A surface crowded with charges and amides is awkward to bind. Water already satisfies those groups, so a binder has to offer a replacement for the hydrogen bonds it displaces, while also fitting the nonpolar side chains scattered among them. That is the problem posed by this largely helical site on an S-adenosyl-L-methionine-dependent methyltransferase from Pezizales.

The target sequence, which may be one domain of the protein: MASASTDSVAQNITEVNRKFFNDQAENYSTNASHQEVIRIVGDEVLRRKEWSGVAWDEDNTRLLDYACGTGLFSKVLAPYTKQLIGMDLSEGMVDIFNRSVQNQGIPSEEMRAIVADLCADELDPVLSDPGYLDFDAVISTFALHHFSDAPLAINRLVERLKKGTGVLLIIDFRTHDPVVLHGTRSHDQHQYSDEHQHHTHGSHADNQHQGLEESEKTENPVKLHSGHHTVTYNGFSDEEIKRWYGEAGLVDIDIVDVGPGTGVTTVVKDPKTEEVIKMQRGVFMAKGRRA

The starting design, an 84-residue minibinder: MPKKPFSKKFLKDMPELYRDYRSIRPPYPPEEIKELLKEIKEELEEKFGPVEIEGDDLSFVVKNPEGDPVAAIFFDEDGLYLKV

Structure prediction before any mutation:
């Protein structure tokens, strides 16, 4: 009993830990370029502290990472914060986030995630706790294009900022003419398509959505080339981001490119041919300070 | 010299170690993997204190002295990569 039982416990703990990381590795190996994009974006955020006005000071900075997922971007930024709070709709993502933080030995007062929906009609009362208010910065990365109401989301994120000094940072894909095409230098005119998931907040779609046409929103982006007149987004234009930031009361609004001039590399699988195509997509970072 | 604790410092410095190795490409002979892991272990121990690297073939886990997994090292057709 003694030695065999002790060895079995140690082997079981080792096997559980191996399985945990191996399960994570399978997702990583299918998204190897995703990890590089995360690092490129994180480095850009940190290099731009004078531009943004966010100090990235491990003794003082309180950061909210909204739609934090499993915490990939949070982990890049956390070393430069006093406190990082992640929020995500998914219990599964939040559980993974918090387990990885525990594995690093980071106290929960310095880094943790909660399940939260800041866009809900009625917010969970816990979100009125001072620990979830007055952040020095709110960041949301590759998430805004998933929200059905981007202006609402921006307003709700601004409400979490410290008045006068708090900064909202949104990182996402630039809008792209889906017909210009994958992988060509000719659409260095700053736009890329992805699998049409720059959806509800494309440049023109929101304005037309009110007066128009569910039929136009259901059109395949490839058909936009043949239509010439209907622009369905996948990403955001500078103009609409600046408008929404201004309507939310932000000042000192500015937008910059993130990553190399050719954009960041993504992988797209053609659903018909199953061909794997690498393409490059423009990425922006937009700042605004709460007045 | 005092060992740096695993914490935010590890999150800050571990990805920089990855940069030193990301140009590595297949093939992955077992002897070369063994030497790479030995180099990585030595660099980790210089910066963070004792670690163990466990695994087989092309998949490895980095553990702190308490046995907690703090990172993973993988080799695939695109090279060596790291997850924390």
């Amino acid at each position: 009993m003694a030695s065999a039982s002790t060895d079995s416990v140690a082997q079981n703990i080792t096997e559980v830990n191996r399985k945990f990381f191996n399960d994570q590795a399978e997702n990583y190996s299918t998204n190897a370029s995703h990890q590089e994009v995360i690092r490129i974006v994180g480095d850009e955020v940190l290099r731009r502290k004078e531009w943004s006005g966010v100090a990235w000071d491990e003794d003082n900075t309180r950061l909210l990472d909204y739609a934090c997922g499993t915490g990939l971007f949070s982990k890049v930024l956390a070393p430069y914060t006093k406190q990082l709070i992640g929020m995500d709709l998914s219990e599964g993502m939040v559980d993974i986030f918090n387990r990885s933080v525990q594995n690093q030995g980071i106290p929960s007062e310095e880094m943790r995630a909660i399940v939260a929906d800041l866009c809900a009609d009625e917010l969970d009362p816990v979100l009125s706790d001072p620990g979830y208010l007055d952040f020095d910065a709110v960041i949301s990365t590759f998430a805004l294009h998933h929200f059905s109401d981007a202006p609402l989301a921006i307003n709700r994120l601004v409400e979490r900022l410290k008045k006068g000094t708090g900064v909202l940072l949104i990182i996402d894909f630039r809008t792209h003419d889906p017909v210009v095409l994958h992988g060509t230098r000719s659409h260095d005119q700053h736009q890329y398509s992805d699998e049409h998931q720059h959806h509800t907040h494309g440049s023109h779609a929101d304005n037309q959505h009110q007066g128009l046409e569910e039929s136009e929103k259901t059109e395949n982006p490839v058909k936009l080339h043949s239509g010439h007149h209907t622009v369905t987004y996948n990403g955001f234009s500078d103009e609409e981001i600046k408008r929404w930031y201004g309507e939310a009361g932000l000042v000192d609004i500015d937008i910059v490119d993130v990553g190399p001039g050719t954009g960041v590399t993504t992988v797209v699988k053609d659903p018909k041919t199953e061909e794997v195509i690498k393409m490059q997509r423009g990425v922006f970072m937009a700042k605004g300070r709460r007045a | 010299m005092p060992k740096k604790p695993f914490s935010k410092k590890f999150l800050k410095d571990m990805p920089e170690l990855y940069r030193d190795y990301r140009s590595i490409r297949p093939p992955y002979p077992p002897e070369e993997i063994k030497e790479l892991l030995k180099e990585i272990k030595e660099e980790l121990e210089e910066k963070f204190g004792p670690v163990e690297i466990e695994g087989d073939d092309l998949s490895f886990v980095v553990k702190n002295p308490e046995g907690d997994p703090v990172a993973a090292i993988f080799f695939d057709e695109d090279g060596l990569y790291l997850k924390v």

Every structure and outcome here comes from a computed prediction of how the two proteins fit, and none is measured. Each mutant is made from the best design so far, the template, and compared with it.

## Mutant 1: A72T

Problem: How would A72T, in the binder's third strand, change predicted engagement with the target?

Solution: It weakens engagement. Ala72 has no steady target contact, and with threonine there, the binder no longer docks convincingly. The larger, branched side chain may crowd its surroundings, but the contacts offer no explanation. Alanine stays.

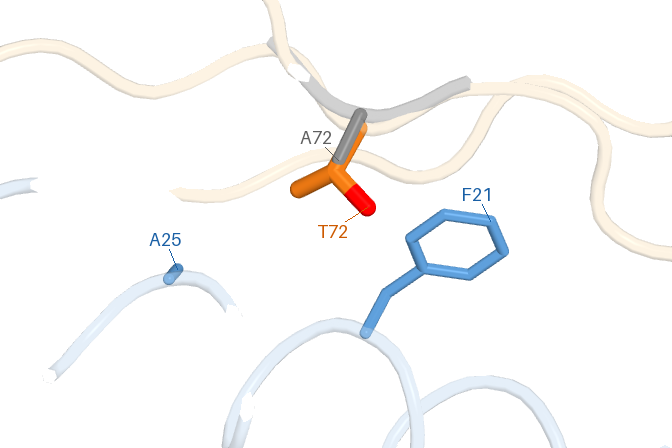
A72T overlaid on the template's pose near target Phe21 and Ala25, with the old side chain gray, the new one orange and target residues blue. These views use one predicted model apiece and draw its polar contacts as dashes; the text counts only contacts that most of the models share.

## Mutant 2: G79F

Problem: Does G79F, in a binder loop, help or harm predicted binding?

Solution: It harms it badly. Gly79 makes no lasting contact with the target, yet the mutant has no reliable bound position. Glycine allows backbone angles that other residues resist, so the loop may need it to turn. The edit is dropped.

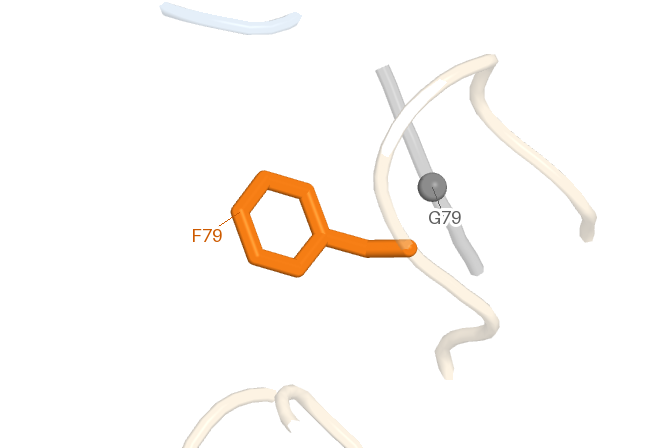
G79F overlaid on the template's pose, with no target residue near enough to draw.

## Mutant 3: Y81F

Problem: Is Y81F, in the binder's fourth strand, predicted to improve on the template?

Solution: No, it is a large step backward. Tyr81 has no consistent target partner, but removing just its hydroxyl leaves the binder's placement uncertain. The contacts do not reveal why, and tyrosine stays.

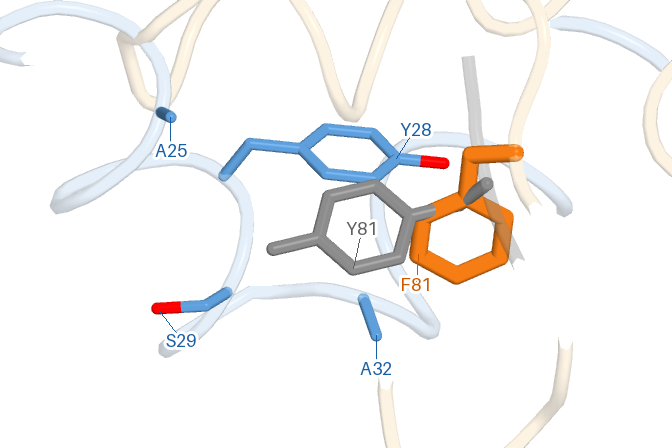
Y81F overlaid on the template's pose beside target Ala25, Tyr28, Ser29 and Ala32.

## Mutant 4: K8Y

Problem: Would K8Y, in the binder's first helix, be worth keeping?

Solution: No, predicted binding declines sharply. Lys8 lies against the target's Ala78, Pro79, Ile106 and Glu110, hydrogen-bonds to the backbone of Thr81 and forms a salt bridge with Glu110. With tyrosine, no dependable complex emerges. A rigid, neutral ring probably cannot replace a flexible chain that packs along its length and ends in a positive charge.

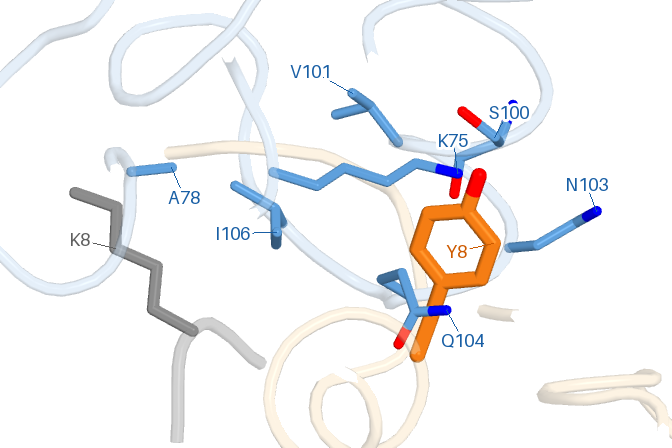
K8Y overlaid on the template's pose, with nearby target residues including Lys75, Ala78, Gln104 and Ile106.

## Mutant 5: S7G

Problem: What does S7G, in the loop just before the binder's first helix, do to predicted engagement?

Solution: It strengthens engagement. Ser7 only grazes the target's Gln104 and Ile106, whereas Gly7 forms a backbone-to-backbone hydrogen bond with Gln104. Glycine's small size and flexibility plausibly let the main chains meet. The binder also shifts, so that its Arg22 gains a salt bridge with target Glu36 and its Val70 packs against Gln104. This mutant becomes the template.

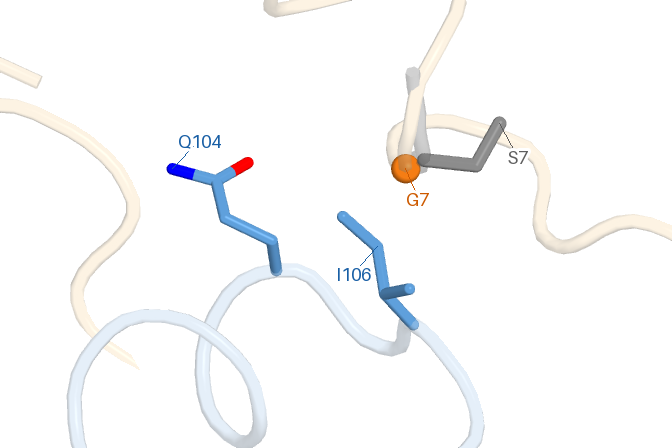
S7G near target Gln104 and Ile106, with the old binder overlaid on the new pose.

## Mutant 6: K63Y

Problem: Is K63Y, in the binder's second strand, expected to help or harm binding?

Solution: It harms it greatly. Lys63 has no regular contact with the target, and the tyrosine mutant cannot be placed with confidence. Any cause is probably indirect, since no lost contact accounts for it. Lysine stays.

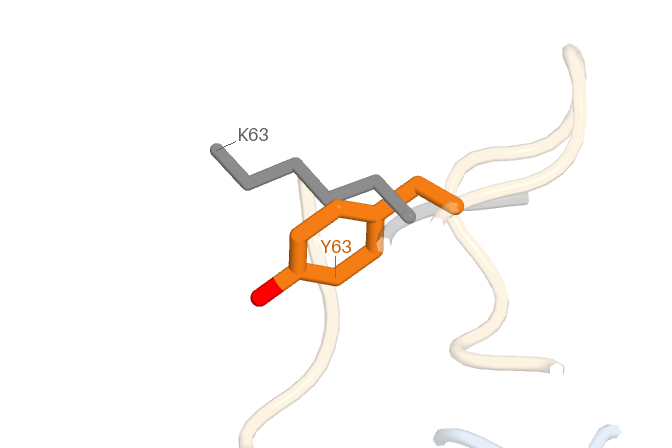
K63Y overlaid on the template's pose, with no target residue within drawing range.

## Mutant 7: Y81F

Problem: With Gly7 in place, is the binder's Y81F edit a predicted improvement?

Solution: No, it is again a major setback. Tyr81 now brushes the target's Tyr28, but phenylalanine still leaves the docking unresolved. The same result on two templates suggests that the hydroxyl matters, though no bond to the target explains it. The edit is discarded.

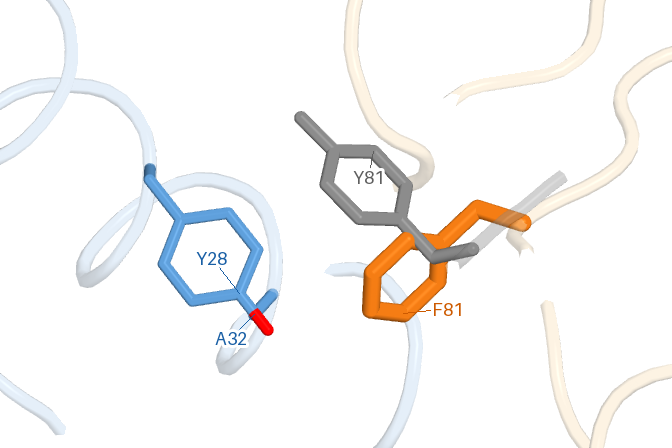
Y81F overlaid on the template's pose next to target Tyr28 and Ala32.

## Mutant 8: P15F

Problem: Would P15F, in the binder's first helix, be worth adopting?

Solution: Yes, predicted binding improves. Pro15 hardly reaches the target's Arg39, while Phe15 rests against Lys75 and Val76. Valine and the hydrocarbon stem of lysine make a suitable bed for a ring, and replacing proline may also steady the helix.

The pose moves too. Binder Tyr18 gains a hydrogen bond to target Glu36, Arg19 packs against target Asp43, and Val70 against target Asn103. Binder Leu11 loses touch with target Pro79, and Arg22 moves away from the like charge of target Arg39. The template now carries S7G+P15F.

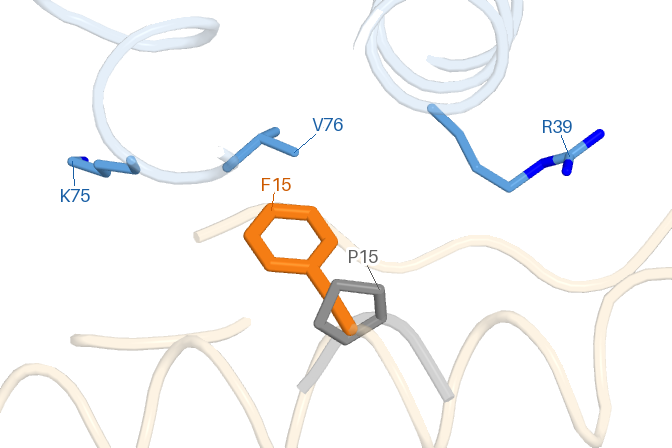
P15F with target Arg39, Lys75 and Val76.

## Mutant 9: F74Q

Problem: How does F74Q, in the binder's third strand, affect modelled engagement?

Solution: It leaves engagement about the same. Phe74 packs against the target's Tyr28 and Ala32. Gln74 keeps the Tyr28 packing, gives up Ala32, and hydrogen-bonds to Asn17 and Tyr28. The new bonds may simply offset the lost nonpolar contact, so the template stands.

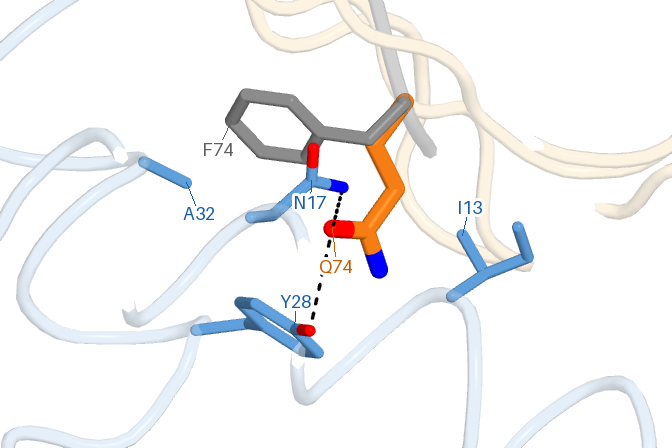
F74Q among target Ile13, Asn17, Tyr28 and Ala32.

## Mutant 10: F10H

Problem: Does F10H, in the binder's first helix, help or harm the predicted interaction?

Solution: It harms it. In this pose either ring only skims the target's Gln104, and binder Tyr81 even gains packing against target Glu36, so the contacts do not account for the decline. Histidine, being more polar, may support the binder's own core less well. Phenylalanine stays.

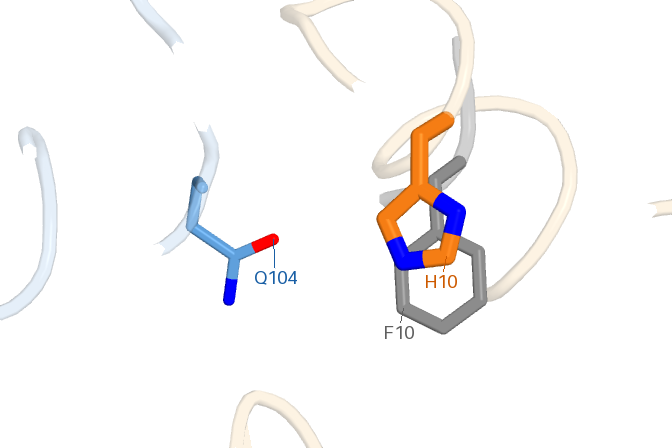
F10H beside target Gln104.

## Mutant 11: R22M

Problem: Is R22M, in a loop following the binder's first helix, predicted to beat the template?

Solution: No, the two are roughly equal. Arg22's salt bridge with target Glu36 gives way to methionine packing against target Arg39. As the binder shifts, its Tyr18 loses the hydrogen bond to Glu36 and its Arg19 stops packing against Asp43. Either the new contact compensates or those lost contribute little. Arginine is retained.

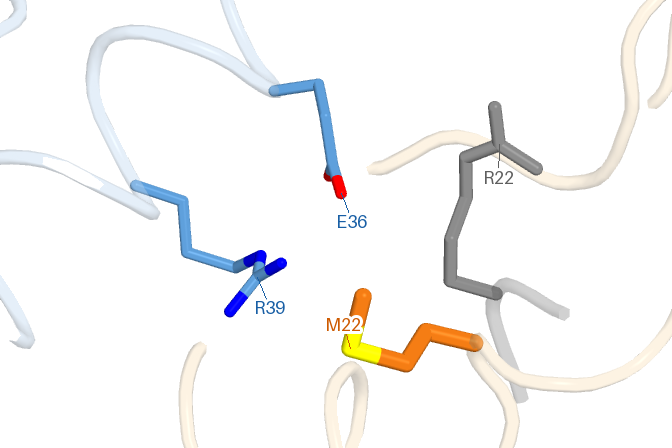
R22M with target Glu36 and Arg39.

## Mutant 12: K47R

Problem: Would K47R, in the binder's second helix, be worth keeping?

Solution: Not especially; predicted binding barely changes. Neither side chain holds a contact with the target, and the positive charge is preserved, which probably leaves little to alter. The template is unchanged.

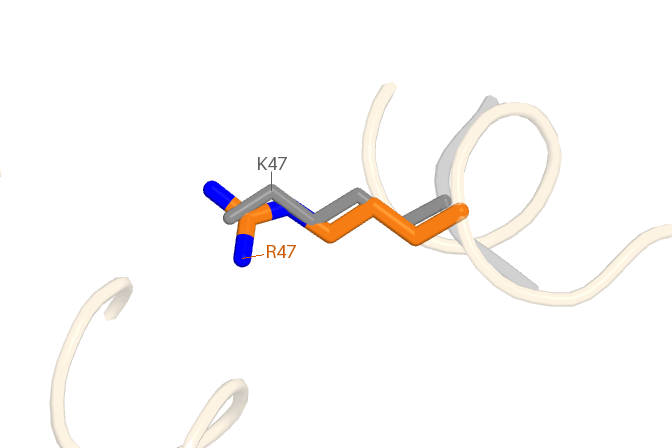
K47R, with no target residue close enough to show.

## Mutant 13: R19Q

Problem: How would R19Q, in the binder's first helix, alter predicted engagement?

Solution: It makes little difference. Arg19 packs against the target's Asp43 and forms a salt bridge with it, while Gln19 offers the same residue a hydrogen bond. A neutral donor seems to serve as well as a charge here. The edit is not carried forward.

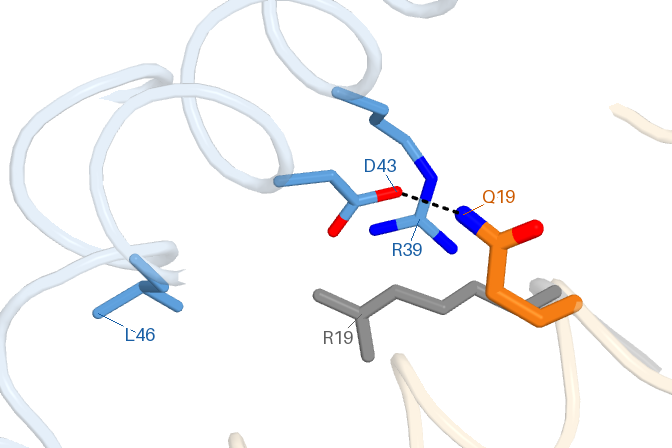
R19Q near target Arg39, Asp43 and Leu46.

## Mutant 14: K8E

Problem: Is K8E, in the binder's first helix, predicted to help or harm binding?

Solution: It harms it severely. Lys8 supplies the salt bridge to target Glu110, the bond to the Thr81 backbone and the surrounding packing. Glutamate leaves no trustworthy pose, and would presumably be repelled by Glu110. Together with K8Y, this points to a need for a long, positively charged side chain. Lysine stays.

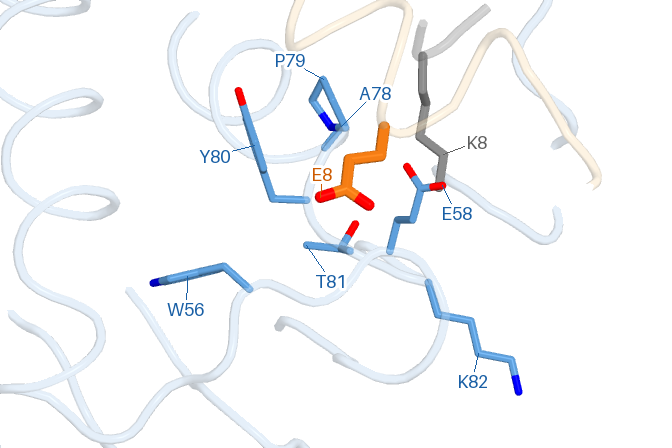
K8E overlaid on the template's pose, with nearby target residues including Glu58, Ala78, Pro79 and Thr81.

## Mutant 15: V70A

Problem: Is V70A, in the binder's third strand, a predicted advance on the template?

Solution: Yes, it is an improvement. Val70 packs against the target's Asn103 and Gln104, and its backbone hydrogen-bonds to Gln104. Ala70 keeps both interactions with Gln104 and lets go of Asn103.

The binder resettles, with its Phe10, Leu11 and Pro69 gaining packing against target Gln104, Ile106 and Asn17, respectively. Its Arg19, Asp68 and Lys83 lose packing against target Asp43, Asn103 and Phe21. A smaller side chain may allow a better overall fit, and the edit joins the template.

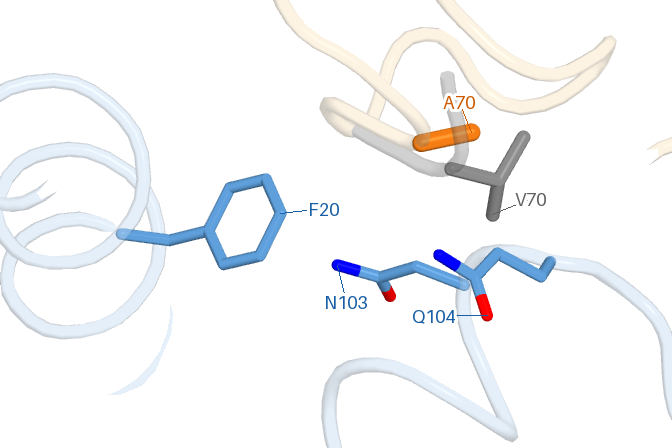
V70A with target Phe20, Asn103 and Gln104.

## Mutant 16: A70L

Problem: Would A70L, at the same binder position, be worth adopting?

Solution: No, predicted binding declines steeply. Leu70 retains the backbone bond to target Gln104 but loses alanine's packing there. The pose shifts, and binder Asn64 loses its hydrogen bond to the backbone of target Asn103. With alanine ahead of both valine and leucine, space here appears tight. Alanine stays.

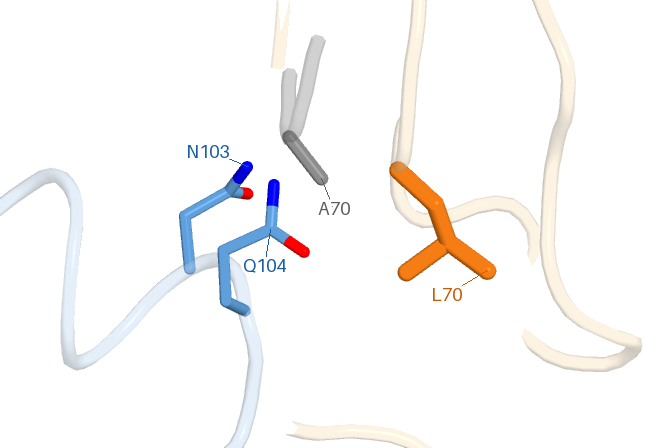
A70L beside target Asn103 and Gln104.

## Mutant 17: L11V

Problem: What does L11V, in the binder's first helix, do to computed engagement?

Solution: It leaves engagement essentially unchanged. Leu11 packs against the target's Lys75, Gln104 and Ile106, and the shorter valine reaches only the first two. In the shifted pose, binder Tyr18 bonds to the backbone of target Glu36, Arg22 packs against target Arg39, and Asp76 against target Thr30, while binder Val84 stops packing against Lys75. These exchanges seem to balance, and leucine stays.

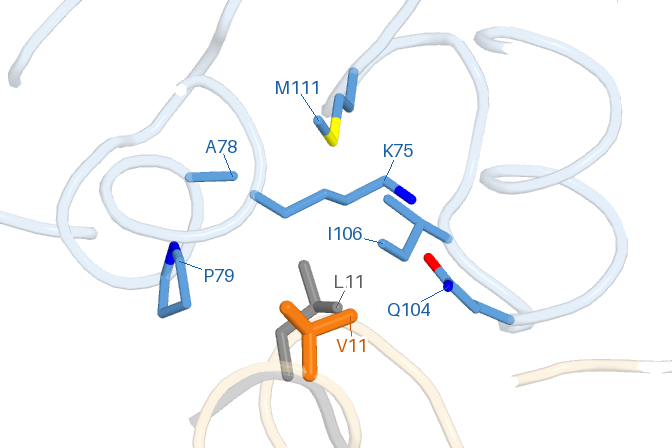
L11V surrounded by target residues including Lys75, Gln104 and Ile106.

## What this target wants

The best design is S7G+P15F+V70A. It is predicted to bind far better than the starting design, with a confidently modelled interface.

Its sequence: MPKKPFGKKFLKDMFELYRDYRSIRPPYPPEEIKELLKEIKEELEEKFGPVEIEGDDLSFVVKNPEGDPAAAIFFDEDGLYLKV

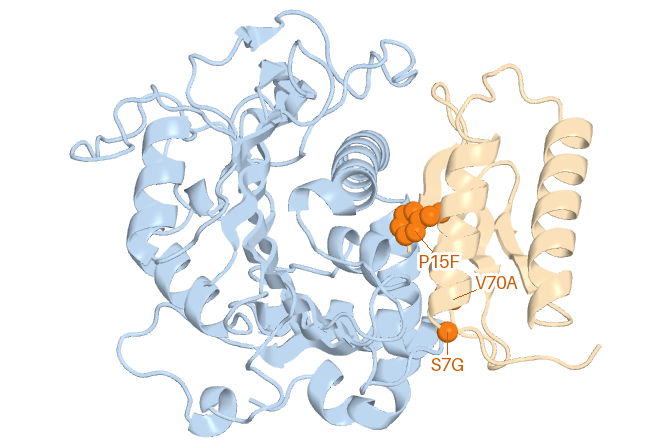
The final complex, with the target pale blue, the binder pale orange and the side chains that differ from the start as orange spheres.

The predictions favor small binder residues around the target's Gln104: glycine at position 7 and alanine at 70, both bonding through the backbone. Binder Asn64 and Pro69 add hydrogen bonds to neighboring target Asn103.

Along the binder's first helix, they favor lysine at 8 to meet target Glu110, phenylalanine at 15 to cover target Lys75 and Val76, and phenylalanine over histidine at 10. Position 11 takes leucine or valine. There is further latitude at 19, 22 and 74, where trading one kind of contact for another brings no clear predicted gain.

The predictions argue against bulk at binder position 70, and against an aromatic or acidic residue at 8. They also favor leaving the binder's Lys63, Ala72, Gly79 and Tyr81 as they are: each has little or no target contact when edited, yet every replacement tried lowers predicted binding.